Engineer: The target is a DUF4254 domain-containing protein from Nocardia macrotermitis, possibly just one domain of it.

Target sequence: MTASQLPSKVLLVQACTGTATPNHPILLACRELTRLHQSRLDCSIANIPVIDSVRRNTVREVDRWVSASGTQTPTAPFLHTETLGTVIDRIAEYSVAAQASLTQDVRELHRHYLWQRMSELAVAYEDLASEIQVGRRRVPELADLRLNPCPPIIRQATT

Starting minibinder: SEFEEEFERKASELKKLIEEYVKTDPSDKEKREELKREIKSILMEMLILLYEFIYSNGGGGGSDPSDSSEESFVLSRFLSTQMRVVARLLRAFE

Backbone model:
Amino acid sequence: MTASQLPSKVLLVQACTGTATPNHPILLACRELTRLHQSRLDCSIANIPVIDSVRRNTVREVDRWVSASGTQTPTAPFLHTETLGTVIDRIAEYSVAAQASLTQDVRELHRHYLWQRMSELAVAYEDLASEIQVGRRRVPELADLRLNPCPPIIRQATT
Amino acid sequence: SEFEEEFERKASELKKLIEEYVKTDPSDKEKREELKREIKSILMEMLILLYEFIYSNGGGGGSDPSDSSEESFVLSRFLSTQMRVVARLLRAFE
């Protein structure tokens, strides 16, 4: 697998479970995001902002790599709604939740839901990656997202 | 078919991993952690295969839906059972 190719869903899952992590920026980021989501489950609420700051930096590193690597076609006609770093962060989140559901006292229906959602996200990722690699679809890049983020909803102060 | 062969290959590997986990001395924590990671990975890969099978046949429209639905139901039940077995094993390390 070359540095300019996007990994398969099987490789992503293996990075998320820690069974294999080839030296590819996306897989290394998946492994790190998995570690961060595991820490988030176990930490005190006071430490969540620190963990999330590291997560955001990891996501930005992925998106920086996407911009620099020549992986996608700038003129691709279809635009996905999320950056690639955001997509893999969500996969790592559900991977951690699905794995944790095996050892935690959770309802069987909820465990099944988590594992189903993880599988759906993995398949959806590979469909997206395939479209990116053939030049049909692009993801937002970091530069595209630096322009005016959506401002927060302004609420009236309580009297 | 290719799906059935691959699913059965992974199911056989899962069985071997579970058997090896049961036989591994609880004091060998490194080996048990490695086996846990492999069991979780193979379970996720099997669910991915099943999800792809369901969506490919559901999206095909021309295939025999009663045969495909019955097979996917049987395999879904198989995977649900395997997850239950694995959950019990991983929680029973006392």

Where does the binder sit?

Analyst: Its second and third helices cover a mostly helical site around the target's Val13, Leu102 and Trp115. All structures and binding effects here are computed estimates that experiments would need to confirm.

Engineer: The binder's Met44, in helix 2, lies against the target's Val13, Ser95, Gln99, Trp115 and Met118. Is Met44→Tyr likely to reinforce the interaction?

Analyst: No, it is likely to undermine it badly. Tyrosine touches only the target's Thr17 and Trp115, and the binder's Arg37 and Lys40 lose contacts. A rigid ring probably cannot fit where flexible methionine does. Met44 stays.

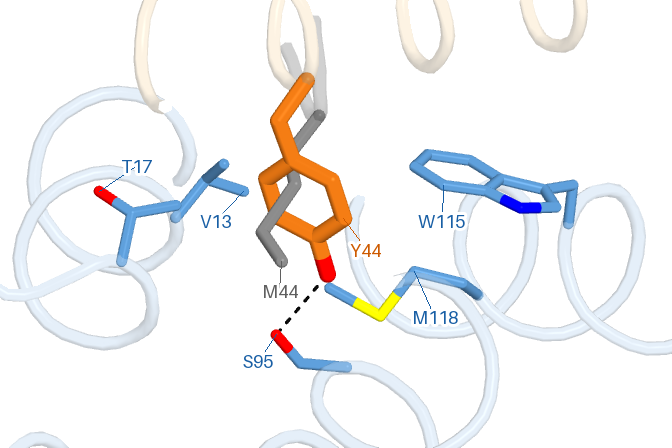
Met44→Tyr near target Val13, Thr17, Ser95, Trp115 and Met118, with the old binder overlaid on the new pose (old side chain gray, new orange, target blue). Each close-up shows one of several predicted models, with close polar atoms joined by dashes; a bond that most other predictions lack is treated as absent in the text.

Engineer: Leu90, in helix 3, rests on the target's Leu102 and Thr103. How does Leu90→Tyr affect recognition?

Analyst: Predicted recognition is essentially the same. Tyrosine keeps those partners and hydrogen-bonds to the target's Gln99, but the binder's Lys40 and Leu43 lose contacts, perhaps cancelling the gain.

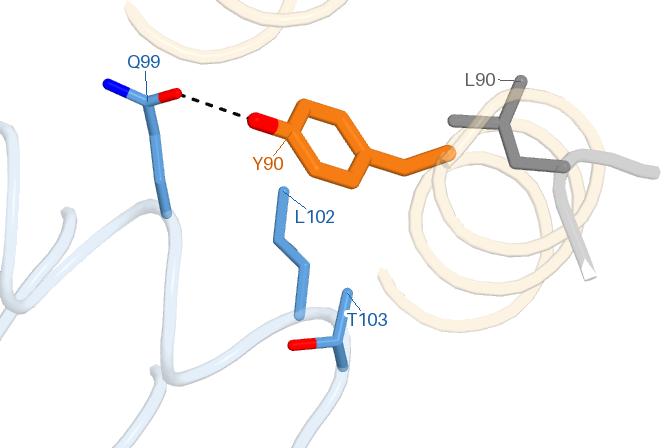
Leu90→Tyr near target Gln99, Leu102 and Thr103, old binder overlaid on the new pose.

Engineer: Tyr51, in helix 2, meets the target's Glu120 and Val123. Is Tyr51→Pro harmful or helpful?

Analyst: Neither; it is predicted to be roughly neutral. Proline only grazes Val123, so the ring seems dispensable, though proline generally strains helices.

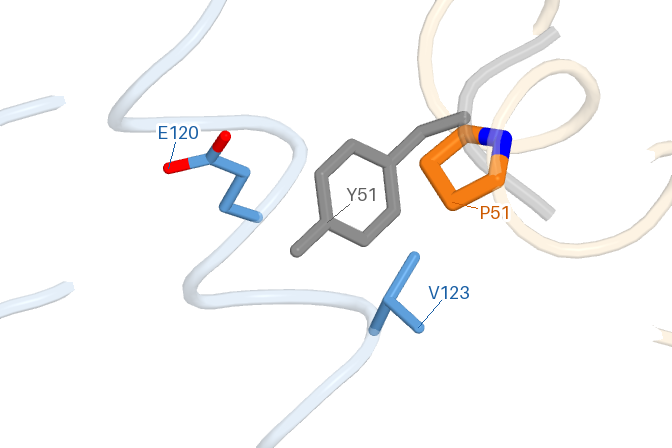
Tyr51→Pro near target Glu120 and Val123.

Engineer: Ser41, in helix 2, touches the target's Thr17. Is weaker binding predicted with Ser41→Leu?

Analyst: No, comparable binding is expected. Leucine also reaches the target's Val13, Gln14 and Thr19, but the binder's Glu45 loses its hydrogen bond to Gln14, possibly an even trade.

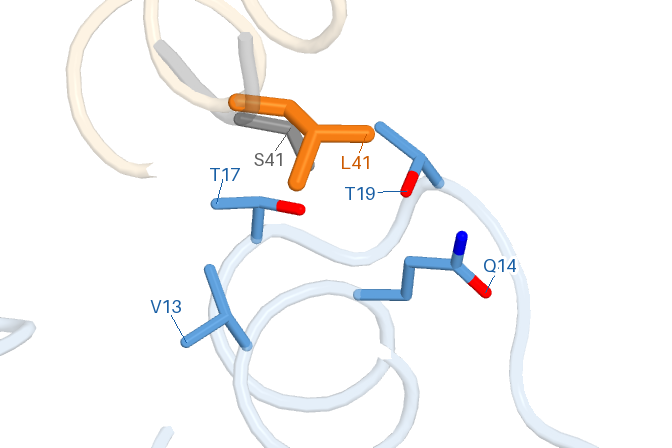
Ser41→Leu near target Val13, Gln14, Thr17 and Thr19.

Engineer: Arg91, in helix 3, contacts the target's Thr103 and hydrogen-bonds to its Gln104 backbone. Is Arg91→Tyr likely to reinforce the interaction?

Analyst: No, likely to undermine it. Tyrosine merely brushes the target's Thr103 and Asp105, and losing the hydrogen bond may be the cost. The starting design remains the current lead.

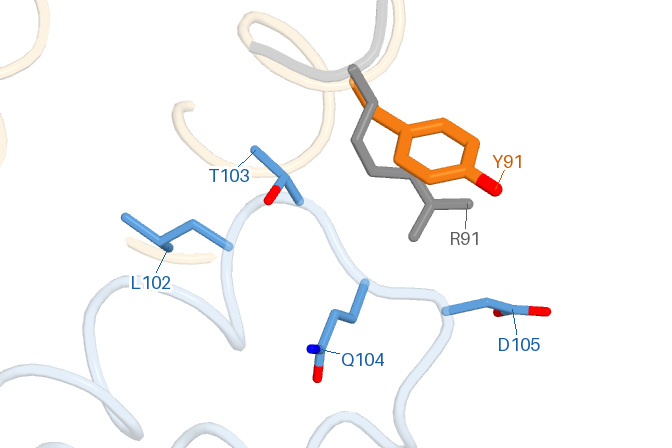
Arg91→Tyr near target Leu102, Thr103, Gln104 and Asp105.

Engineer: Leu47, in helix 2, leans on the target's Trp115. What does Leu47→Tyr do to recognition?

Analyst: Predicted recognition improves. Tyrosine keeps Trp115, reaches the target's His112 and Gln116, and hydrogen-bonds to His112. Its ring plausibly covers more surface while the hydroxyl finds a polar partner. This becomes the current lead.

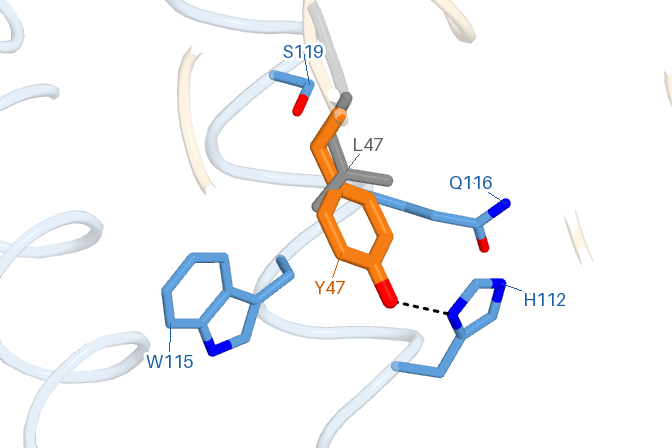
Leu47→Tyr near target His112, Trp115, Gln116 and Ser119.

Engineer: Glu52, in helix 2, forms a salt bridge with the target's Lys9, touches Val123 and sits near the like-charged Glu126. Is Glu52→Asp harmful or helpful?

Analyst: Roughly neutral, by prediction. Aspartate keeps the bridge and the Val123 contact, and escaping Glu126 brings no evident benefit.

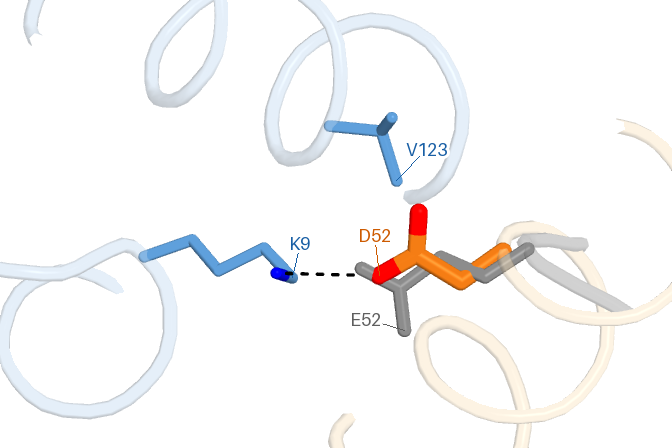
Glu52→Asp near target Lys9 and Val123.

Engineer: Tyr51 still lies against the target's Glu120 and Val123. Is the Tyr51→Ser variant expected to bind less well than the current lead?

Analyst: No, similar binding is expected. Serine hydrogen-bonds to the target's Ser119, and the binder's Tyr55 picks up Glu120. As with proline, the ring appears optional.

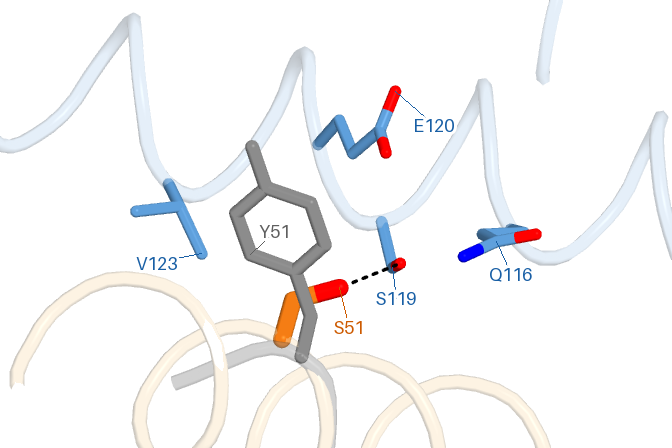
Tyr51→Ser near target Gln116, Ser119, Glu120 and Val123.

Engineer: Arg84, in helix 3, forms a salt bridge with the target's Glu108. Is the interaction likely to be reinforced by Arg84→Ala?

Analyst: No, likely left as is. Alanine still touches Glu108 without the bridge, which may contribute little because water competes for the charges.

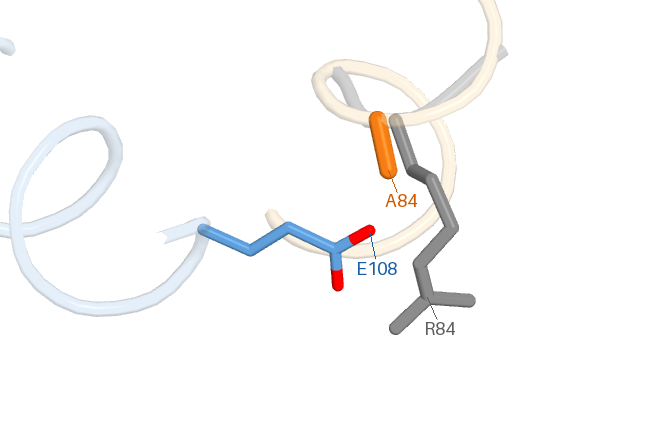
Arg84→Ala near target Glu108.

Engineer: Back to Glu52, paired with the target's Lys9. How does Glu52→Gln affect recognition?

Analyst: It looks essentially unchanged in the predictions. Glutamine touches the target's Lys9 and Val123, shedding both the bridge and the repulsion from Glu126. Together with aspartate, this suggests the charge is not decisive.

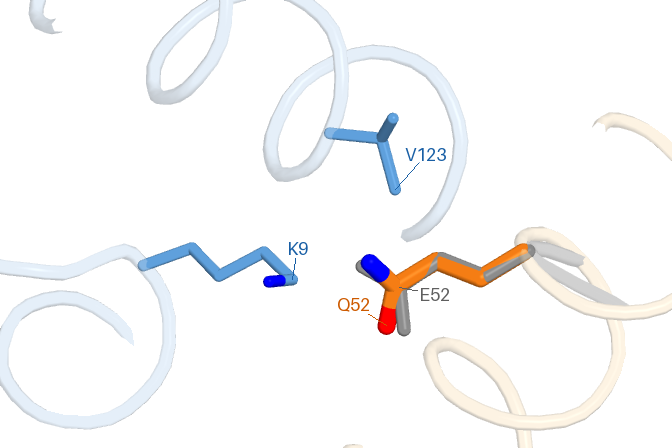
Glu52→Gln near target Lys9 and Val123.

Engineer: Glu94, the binder's C-terminal residue, touches the target's Thr103. Is Glu94→Val harmful or helpful?

Analyst: Harmful, the predictions say. Valine adds contact with the target's Leu102, while the binder's Lys40, Ser41 and Leu43 lose contacts and others form. These shifts do not clearly explain the decline. Glu94 stays.

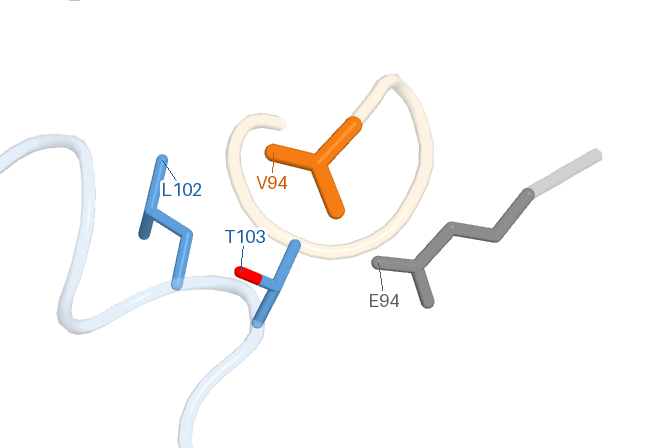
Glu94→Val near target Leu102 and Thr103, old binder overlaid on the new pose.

Engineer: Met83, in helix 3, sits against the target's Leu102, Arg111 and Trp115. Is weaker binding expected with Met83→Leu?

Analyst: No, better binding is predicted. Leucine keeps the same partners, the binder's Ser80 reaches the target's His112, and the binder's Arg91 no longer sits near the target's like-charged Arg111. Less flexible leucine may fill this hydrophobic spot at a lower cost in ordering. It joins Tyr47 in the current lead.

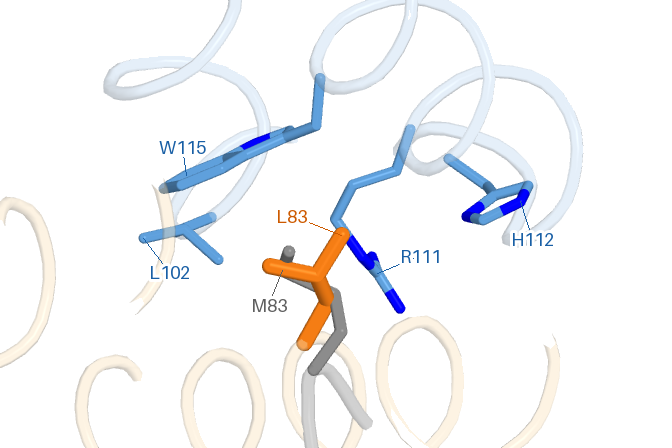
Met83→Leu near target Leu102, Arg111, His112 and Trp115.

Engineer: Ser68, in helix 3, has no lasting contact with the target. Is Ser68→Lys likely to reinforce the interaction?

Analyst: No, it likely changes little. Lysine finds no steady partner either, presumably being too far away.

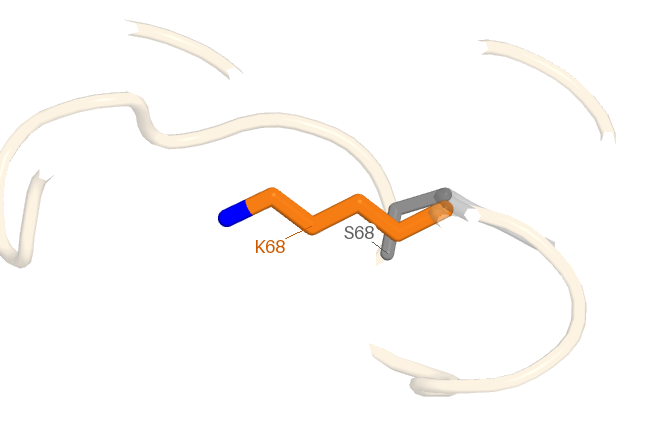
Ser68→Lys, with no target residue close enough to draw.

Engineer: Arg84 still pairs with the target's Glu108. What is the effect of Arg84→Lys on recognition?

Analyst: Predicted recognition stays about the same. Lysine preserves the salt bridge, but since alanine does as well without it, the position seems permissive.

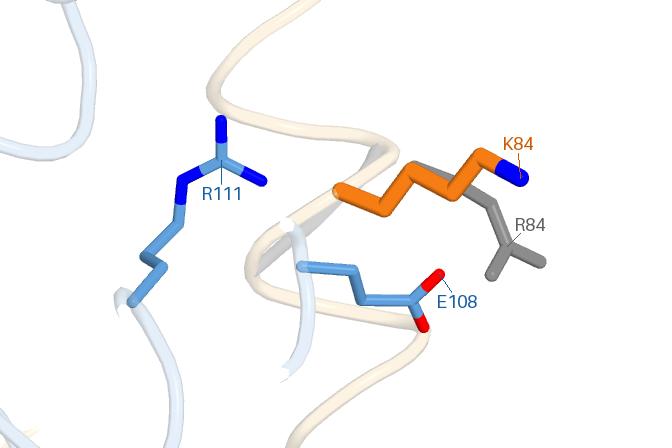
Arg84→Lys near target Glu108 and Arg111.

Engineer: Ser41 remains beside the target's Thr17. Would Ser41→Asn harm or help the complex?

Analyst: Neither, as modelled. Asparagine hydrogen-bonds to Thr17 and reaches the target's Gln14 and Thr19. Like leucine, it adds contacts that apparently count for little at this edge.

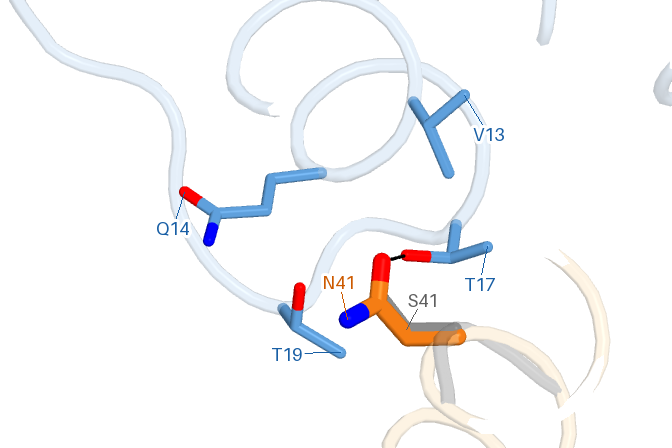
Ser41→Asn near target Val13, Gln14, Thr17 and Thr19.

Engineer: Ala87, in helix 3, rests against the target's Leu102. Is the Ala87→Ser variant predicted to bind less well?

Analyst: No, comparable binding is expected. Serine hydrogen-bonds to the target's Leu102 backbone and Arg111, but the binder's Arg91 again nears Arg111. That repulsion, or stripping water from the hydroxyl, may offset the gain.

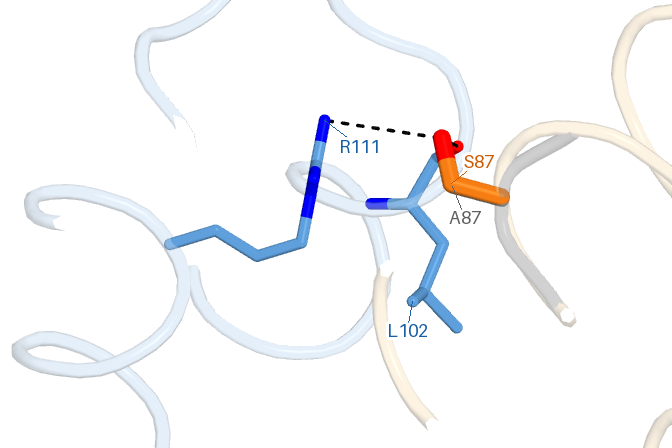
Ala87→Ser near target Leu102 and Arg111.

Engineer: Phe3, in helix 1, makes no steady contact with the target. Is Phe3→Tyr likely to strengthen the interaction?

Analyst: No, likely left as is. Tyrosine also stays clear of the target, so its hydroxyl probably has nothing to engage there.

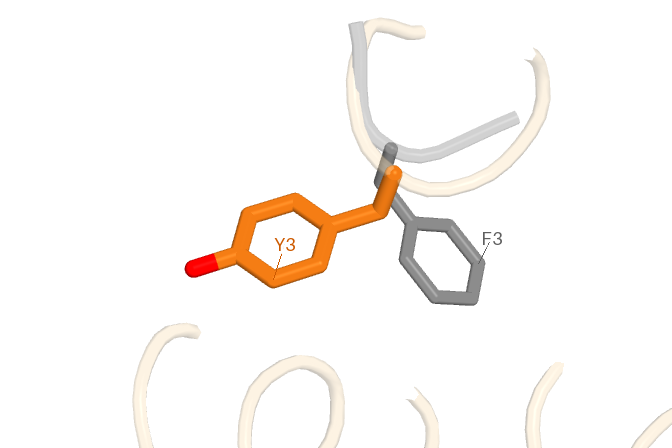
Phe3→Tyr, with no target residue close enough to draw.

Engineer: Leu43, in helix 2, lies against the target's Trp115. How does Leu43→Ala affect recognition?

Analyst: Predicted recognition suffers. Alanine still touches Trp115, but a methyl group probably covers too little of the ring, and hydrogen bonds gained elsewhere do not compensate. Leu43 stays.

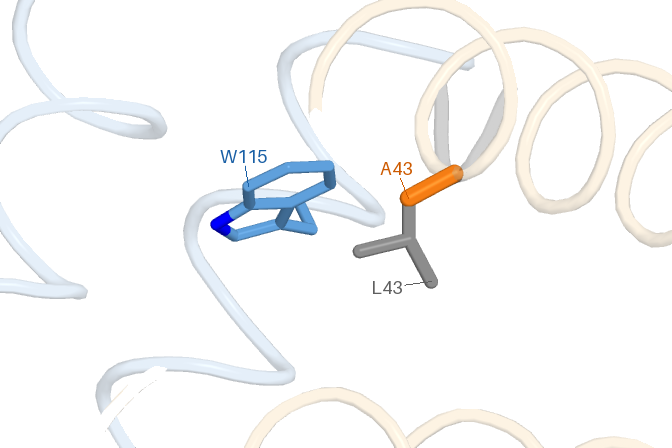
Leu43→Ala near target Trp115.

Engineer: Which design comes out best overall?

Analyst: The one with Leu47→Tyr and Met83→Leu, the only substitutions carried forward from any step. It is predicted to bind far better than the start, with a confidently modelled interface.

Its sequence: SEFEEEFERKASELKKLIEEYVKTDPSDKEKREELKREIKSILMEMYILLYEFIYSNGGGGGSDPSDSSEESFVLSRFLSTQLRVVARLLRAFE

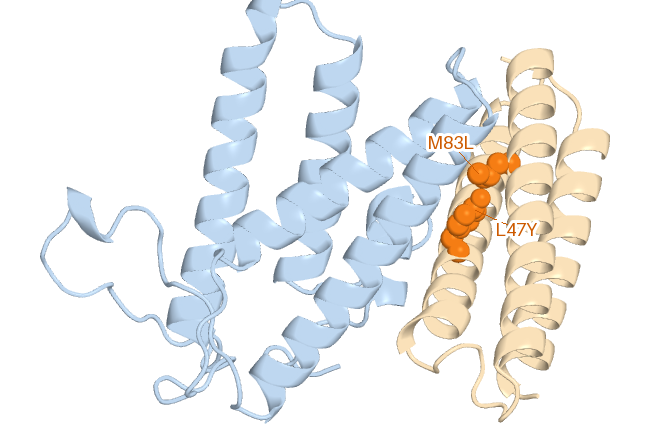
The final complex, target pale blue and binder pale orange, with side chains differing from the start as orange spheres.

Engineer: So what does this target want from a binder?

Analyst: The predictions favor close hydrophobic cover around the target's Trp115 and Leu102. On the binder, that means flexible methionine at 44, leucine at 43 and 83, and tyrosine at 47, whose hydroxyl can reach the target's His112. Beside the target's Thr103 and Gln104, they favor keeping the binder's Arg91 and Glu94.

Binder positions 41, 51, 52, 84, 87 and 90 tolerate the substitutions tried, as do the distant 3 and 68, so an extra hydrogen bond or a preserved salt bridge is no guarantee of a gain. The predictions argue most strongly against tyrosine at 44, and also against shrinking 43 to alanine, or placing tyrosine at 91 or valine at 94.